Mutating a minibinder against a Roseibium Knr4/Smi1-like protein

The target was a Knr4/Smi1-like domain-containing protein from Roseibium.

Target sequence: MSLKKVQQALDLIEANDDADFVGPVSEETIIESEERLELVFPPSYKLFLSTLGCGDIDGLEFYGIVSSDLSVVGVPNAIWVTLDERKRGLPHRYVIIGAGGDGTFFAINTATCDENGECPVDVVSPGGDASRCHGTFGEYFYEELENVFE

Starting binder sequence: SEAREFRRALRFAYNFFKYLLERILYDAAAAREKGIEVDEEVRDFVKELEELLEILKERGDELSEAALRILQAVFFPRYERISEKYRKARQ

Predicted starting complex, target first:
């Protein structure tokens, strides 16, 4: 389950001294973020935001919410990046949660969520092509961390 | 601690300038594919970003958070102007 995968990822992060996350984000700020993007975040991504916010571990950056000021410019502010990429044609169903390298992004596809509100993660290319890379945010988060730790 | 907070600010700034560089390069390449002439200003901006990224990588710990914010404030309006220009030219 996506929420269990997020909890497993949190356990891995707790055991690693190189983690640097900004910390918990309030429910009010998460709701405002959803309103700004006109999207509903999956429960697993909200769990990530409410516990870690955004940050990185061993150079692997996870986008989220930097502070209660949602207008903060730049990465790893997921709100700012998503809005910046909408100017380049990013479909509005996506929230960007990380860089894929080579100018691609990992993004939650909020148009195809399951009955529990959990949504897959796609790799989105410049120009709008997308491919499914993980079934849920929790799988994305855990599997990307696992790759860093080998 | 203040040291941990500074290291975070430096990492955020580095990744921010890296994002700007990658997106400007994308905007310029997409414009060229449509036959749009890309001005020397893009080459100059790319060069400045590459130099800044190298400075941050090698000597970033010699800066302050205030200096990082000033650098962001200097580079971001230029990014916005260039990026918008070439996004609109492609449309």
């Amino acid at each position: 389950m996506s929420l269990k995968k997020v909890q497993q990822a949190l356990d891995l992060i707790e055991a690693n001294d190189d983690a640097d996350f900004v910390g918990p984000v309030s429910e009010e700020t998460i709701i405002e973020s959803e309103e700004r993007l006109e999207l509903v975040f999956p429960p697993s991504y909200k769990l990530f935001l409410s516990t870690l916010g955004c940050g990185d571990i061993d150079g692997l950056e996870f986008y989220g919410i930097v502070s209660s000021d949602l207008s903060v410019v730049g990465v790893p502010n997921a709100i700012w990046v998503t809005l910046d990429e909408r100017k380049r044609g990013l479909p509005h169903r996506y929230v960007i949660i990380g860089a894929g390298g080579d100018g691609t992004f990992f993004a939650i596809n909020t148009a195809t969520c399951d009955e529990n509100g959990e949504c897959p993660v796609d790799v989105v290319s410049p120009g709008g092509d997308a491919s499914r890379c993980h079934g849920t945010f929790g799988e994305y988060f855990y599997e990307e961390l696992e790759n860093v730790f080998e | 601690s203040e040291a941990r907070e500074f290291r975070r600010a430096l990492r955020f700034a580095y990744n921010f300038f890296k994002y700007l560089l990658e997106r400007i390069l994308y905007d310029a390449a997409a414009a060229r594919e449509k036959g749009i002439e890309v001005d020397e200003e893009v080459r100059d901006f790319v060069k400045e970003l590459e130099e800044l990224l190298e400075i941050l990588k090698e000597r970033g710990d010699e800066l302050s958070e205030a200096a990082l914010r000033i650098l962001q404030a200097v580079f971001f309006p230029r990014y916005e102007r260039i990026s918008e220009k070439y996004r609109k030219a492609r449309q």

Every structure and outcome described here was predicted, and none was measured.

The first mutant carried Asn15Tyr in helix 1 of the binder, where the asparagine lay against target Glu61 and hydrogen-bonded to it. Predicted binding was weaker. The tyrosine still touched Glu61, but its hydrogen bond went to the backbone of target Gly59, suggesting that the short amide was better placed to pair with the carboxylate.

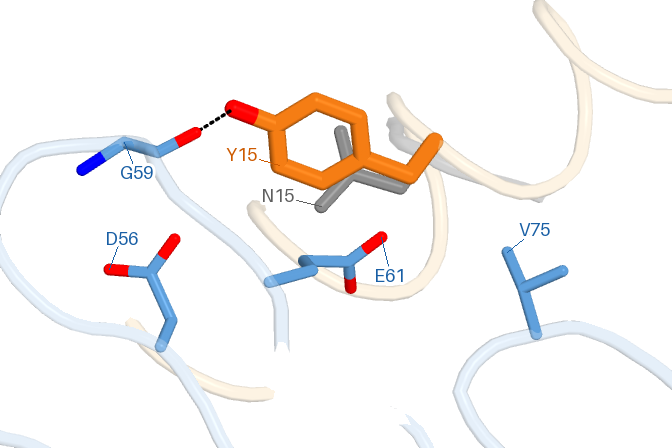
Asn15Tyr is shown with the old side chain in gray, the new one in orange, and target Asp56, Gly59, Glu61 and Val75 in blue. These views use one predicted model apiece and draw its polar contacts as dashes; the description keeps to bonds found in a majority of the models.

Arg11Lys changed a helix 1 residue that touched target Asp20 and Asp56 and formed salt bridges with both. The calculation rated this mutant about level with the incumbent, the starting design, which was retained. Lysine preserved both bridges, so positive charge probably mattered more here than the shape of the group bearing it.

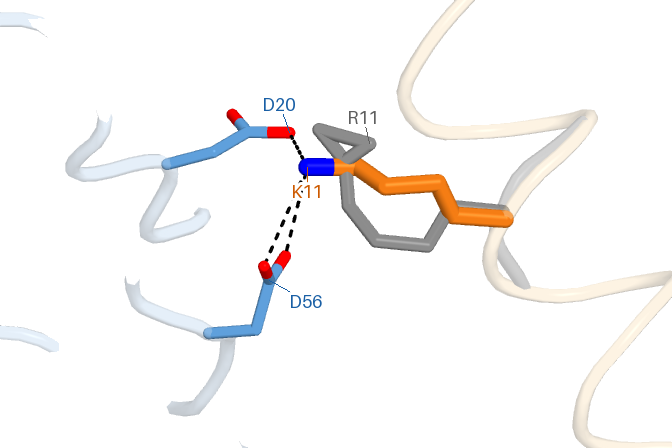
Arg11Lys is shown with target Asp20 and Asp56.

Asp27Tyr replaced a helix 1 carboxylate that formed a salt bridge with target Arg88. The mutant was a poorer predicted binder. The tyrosine only grazed target Glu85, Arg88 and Pro126, and binder Tyr79 lost its hydrogen bond to target Asp84. A bulky, neutral ring may have disturbed this charged region while adding little contact of its own.

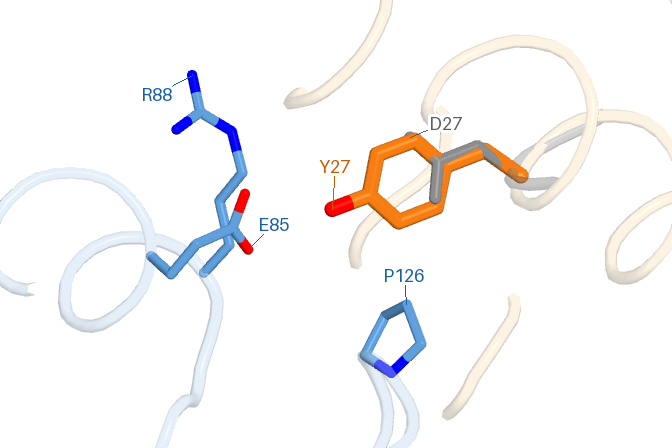
Asp27Tyr is shown with target Glu85, Arg88 and Pro126, the old binder overlaid on the new pose.

Tyr19Phe removed the hydroxyl from a helix 1 ring that rested on target Val75, Trp80 and Phe105 and hydrogen-bonded to Asp84 and Glu85. This change was disfavored by the calculation. Phenylalanine kept the hydrophobic contacts and added target Val81, but the hydrogen bonds were gone. A rigid ring beside these acids apparently fared better with a polar tip.

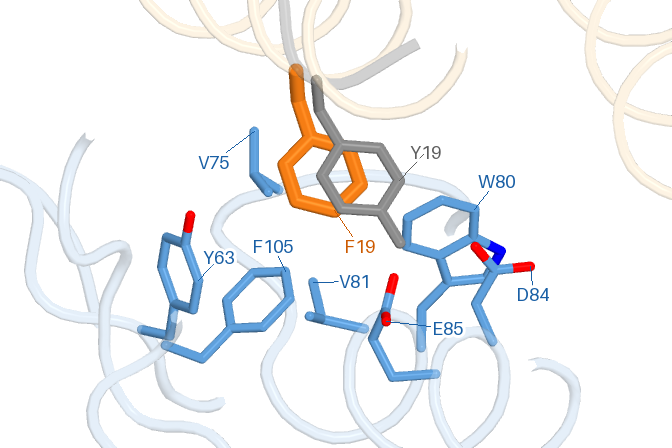
Tyr19Phe is shown with target Tyr63, Val75, Trp80, Val81, Asp84, Glu85 and Phe105.

Phe16Tyr added a hydroxyl to the neighboring ring in helix 1, which lay on target loop residues Val73 and Gly74. The mutant was predicted to bind more weakly. Tyrosine kept contact with Gly74 alone and gained no hydrogen bond to the target, so the hydroxyl probably pulled the ring from Val73 without compensation.

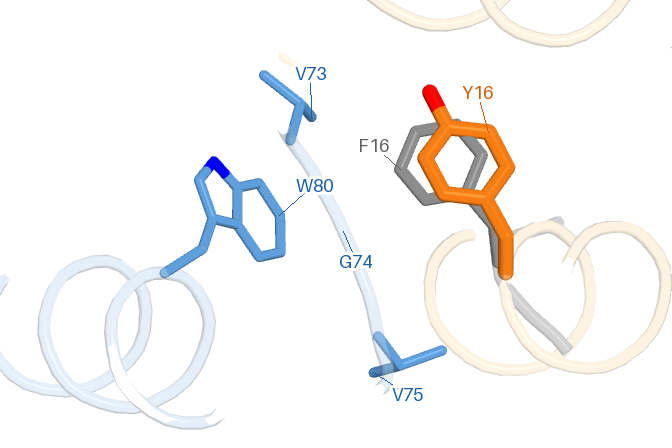
Phe16Tyr is shown with target Val73, Gly74, Val75 and Trp80.

Asp27Trp put an indole in place of the aspartate paired with target Arg88. The mutation was expected to reduce affinity. Tryptophan lay against Arg88, but the salt bridge was lost, as were the hydrogen bonds from binder Tyr19 and Tyr79 to target Asp84. As with tyrosine, a large neutral group seemed to unsettle the nearby polar network.

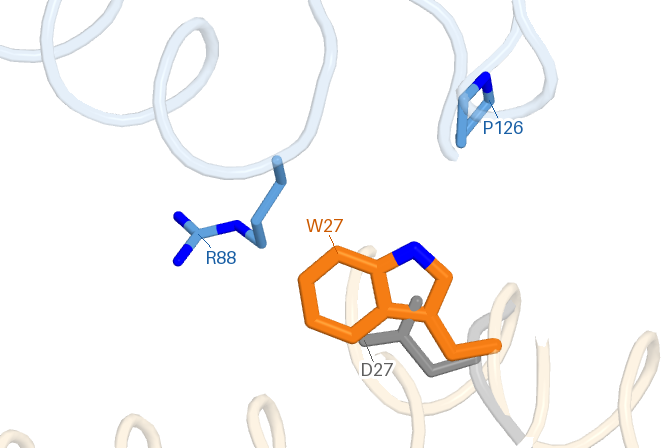
Asp27Trp is shown with target Arg88 and Pro126, the old binder overlaid on the new pose.

Asp27Glu lengthened the same partner of target Arg88 by a methylene group. Predicted binding was essentially unchanged, and the incumbent stayed. Glutamate made no salt bridge and merely brushed target Pro126. The bridge itself thus appeared dispensable, and the aromatic residues more likely suffered from their bulk or from the loss of negative charge.

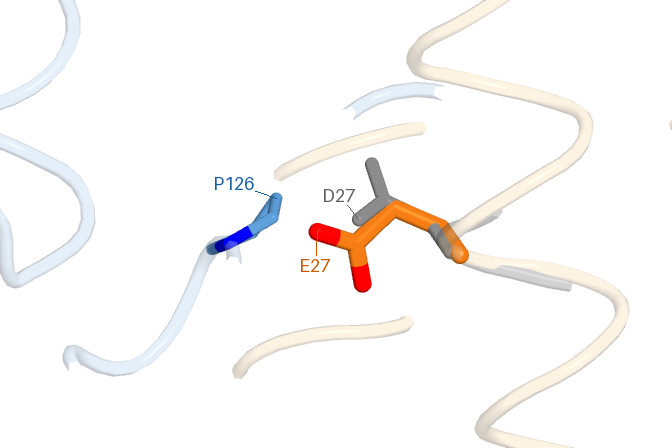
Asp27Glu is shown with target Pro126, the old binder overlaid on the new pose.

Arg8Lys altered a helix 1 arginine that touched target Asp20 and Val22, formed a salt bridge with Asp20 and hydrogen-bonded to the Phe21 backbone. The calculation disfavored it. Lysine retained only a simple contact with Asp20. Unlike position 11, this site seemed to need the reach and multiple hydrogen-bond donors of arginine.

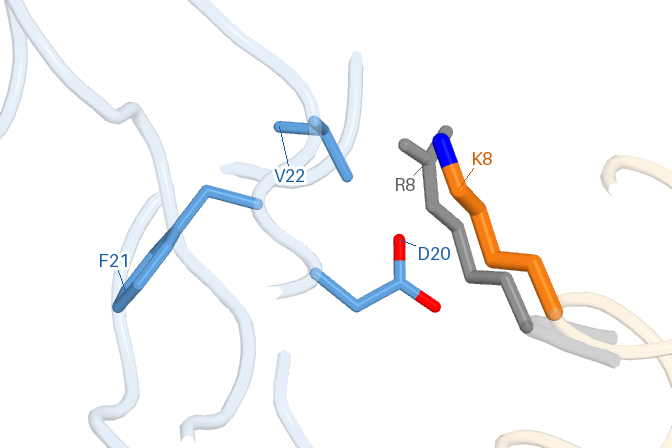
Arg8Lys is shown with target Asp20, Phe21 and Val22.

Arg87Ile lay in helix 3 of the binder, where the arginine pressed against target Lys87 and Arg88, both also positively charged. The mutant was predicted to bind more tightly and became the incumbent. Isoleucine kept contact with both residues, most likely helping by removing the repulsion. Binder Tyr19 and Tyr79 also settled against target Asp84, although binder Ser83 lost a hydrogen bond to target Arg88.

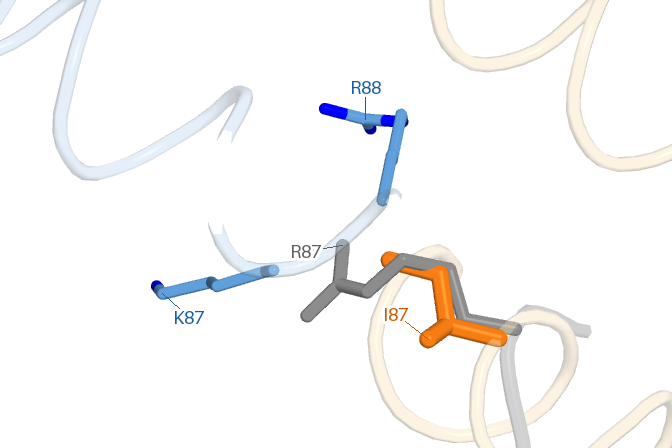
Binder Arg87Ile is shown with target Lys87 and Arg88.

On this new background, Tyr26Trp enlarged a helix 1 ring that leaned on target Arg88 and Pro126. Predicted affinity was about the same, so the mutation was not kept. Tryptophan touched the same residues, suggesting that either aromatic face could cover this patch.

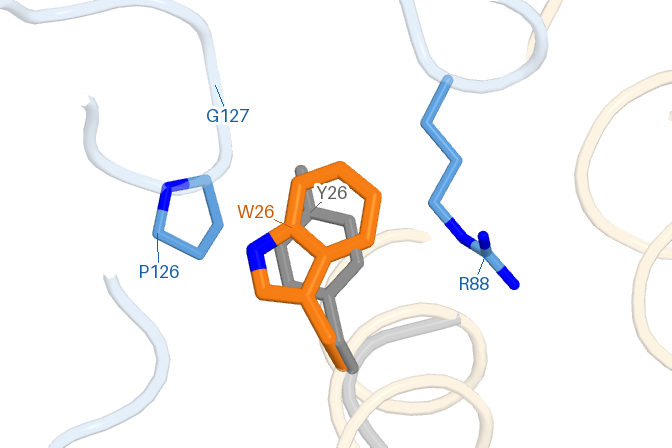
Tyr26Trp is shown with target Arg88, Pro126 and Gly127.

Ser83Arg replaced a small helix 3 residue that now made only slight contact with target Arg88. Predicted binding was far weaker. The arginine formed a salt bridge with target Asp84, but it also lay against the like-charged Arg88, and binder Tyr19 lost its hydrogen bond and packing with Asp84. Repulsion and crowding probably outweighed the new ion pair.

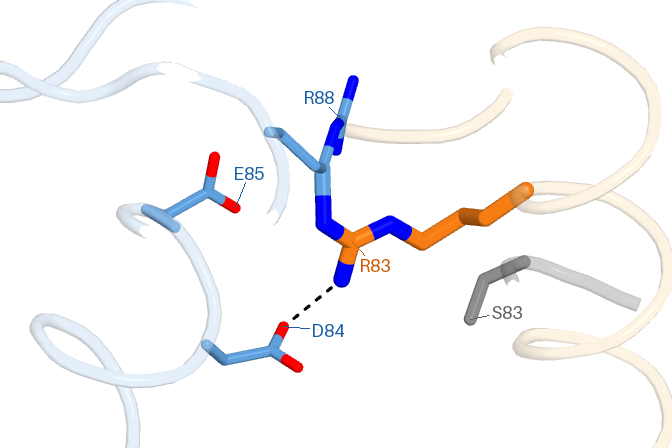
Ser83Arg is shown with target Asp84, Glu85 and Arg88.

Asp27Glu was then tested in the Arg87Ile incumbent, where the aspartate still paired with target Arg88. The calculation showed no clear preference, and aspartate was retained. Glutamate again gave up the salt bridge and scarcely reached target Pro126, supporting the inference that either acid would serve.

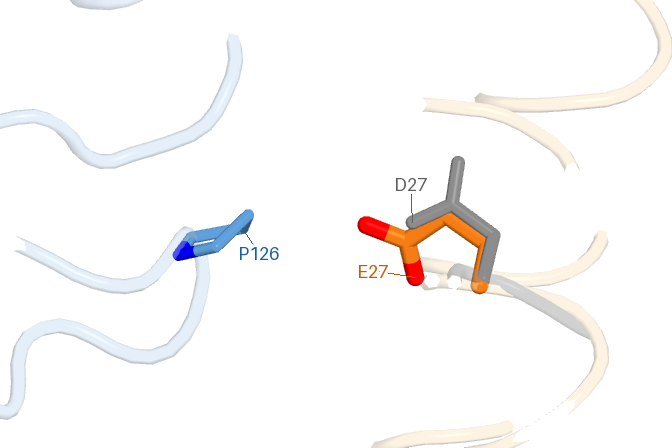
Asp27Glu in the Arg87Ile background is shown with target Pro126, the old binder overlaid on the new pose.

Tyr19Met replaced the ring that, in the incumbent, touched target Val75, Trp80, Val81, Asp84 and Phe105 and hydrogen-bonded to Asp84 and Glu85. The mutant was a comparable predicted binder and was not carried forward. Methionine kept only Val75 and Phe105, while binder Phe16 gained contact with target Val75 and Trp80. That adjustment may have compensated, although the contacts did not fully explain why methionine was tolerated when phenylalanine, in the earlier background, was not. Evidently the hydroxyl was not indispensable.

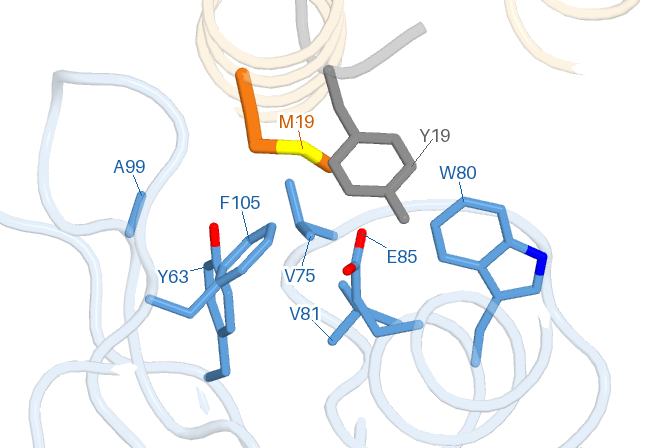
Tyr19Met is shown with target Tyr63, Val75, Trp80, Val81, Glu85, Ala99 and Phe105.

Arg23Val shortened a helix 1 side chain that formed a salt bridge with target Glu85, hydrogen-bonded to the Gly103 backbone and lay along Phe105 and the like-charged Arg88. This mutant was predicted to bind more weakly. Valine hardly reached Glu85, Arg88 or Gly103. Here the arginine's interactions apparently more than repaid any repulsion from Arg88.

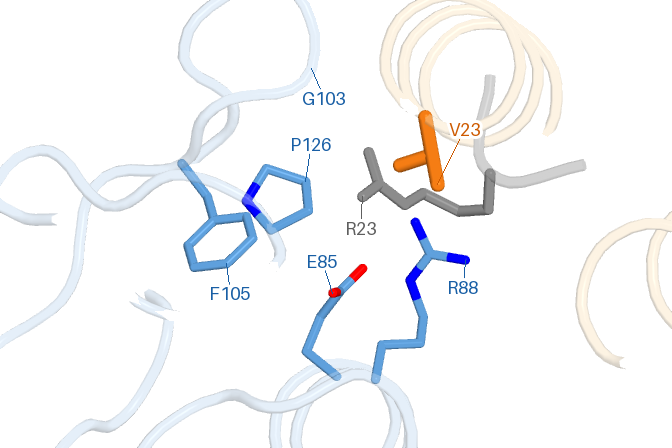
Arg23Val is shown with target Glu85, Arg88, Gly103, Phe105 and Pro126.

Phe12Trp enlarged a helix 1 ring that sat on target Val22 and Pro76. The mutation was expected to enhance affinity and was kept. Tryptophan preserved those contacts and extended to target Cys54 and Val66, probably filling the hydrophobic site more completely. The gain came even though binder Arg4 lost its links to target Ala19 and Asp20.

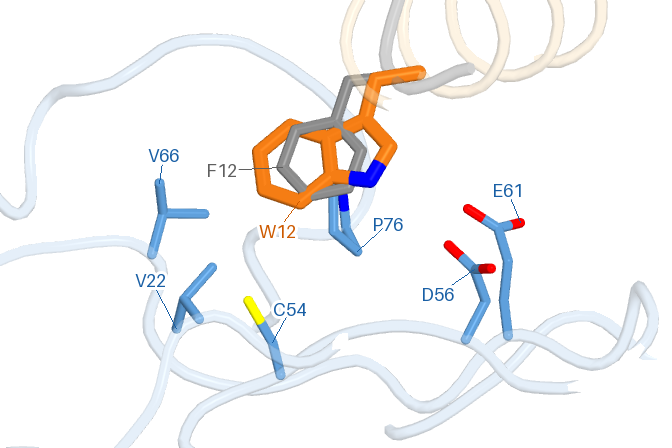
Phe12Trp is shown with target Val22, Cys54, Asp56, Glu61, Val66 and Pro76.

The best design overall was Phe12Trp/Arg87Ile, a far better predicted binder than the starting design, with a confidently modelled interface.

Final binder sequence: SEAREFRRALRWAYNFFKYLLERILYDAAAAREKGIEVDEEVRDFVKELEELLEILKERGDELSEAALRILQAVFFPRYERISEKYIKARQ

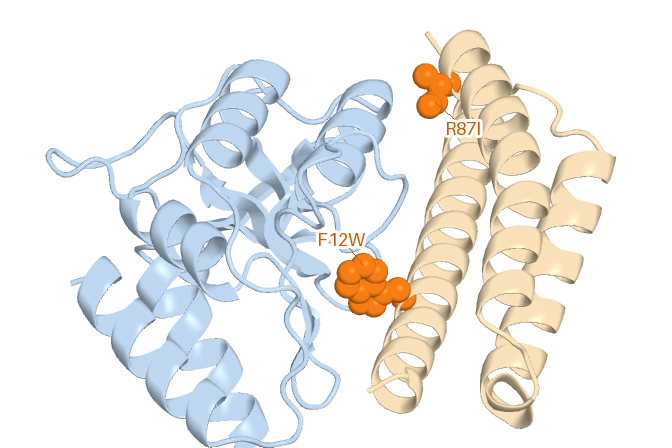
The final complex is shown with the target in pale blue, the binder in pale orange and the mutated side chains as orange spheres.

For this target, the predictions favored an interface carried mainly by binder helix 1. Its nonpolar contacts were best served by tryptophan at position 12, reaching target Val22, Cys54, Val66 and Pro76, and phenylalanine at 16, over Val73 and Gly74. Position 19, against target Val75 and Phe105, accepted tyrosine or methionine, and position 26, against Pro126, accepted tyrosine or tryptophan. Among the polar positions, the calculation preferred arginine at 8 for target Asp20, arginine or lysine at 11 for Asp20 and Asp56, asparagine at 15 for Glu61, arginine at 23 for Glu85, and either acid at 27.

In helix 3, binder Phe76 and Tyr79 contacted the target but were never varied, while the predictions favored a small residue at 83 and a neutral, aliphatic one at 87. They argued against arginine at either of those two positions, close to target Arg88, and also against lysine at 8, tyrosine at 15 or 16, phenylalanine at 19, valine at 23 and bulky aromatic residues at 27.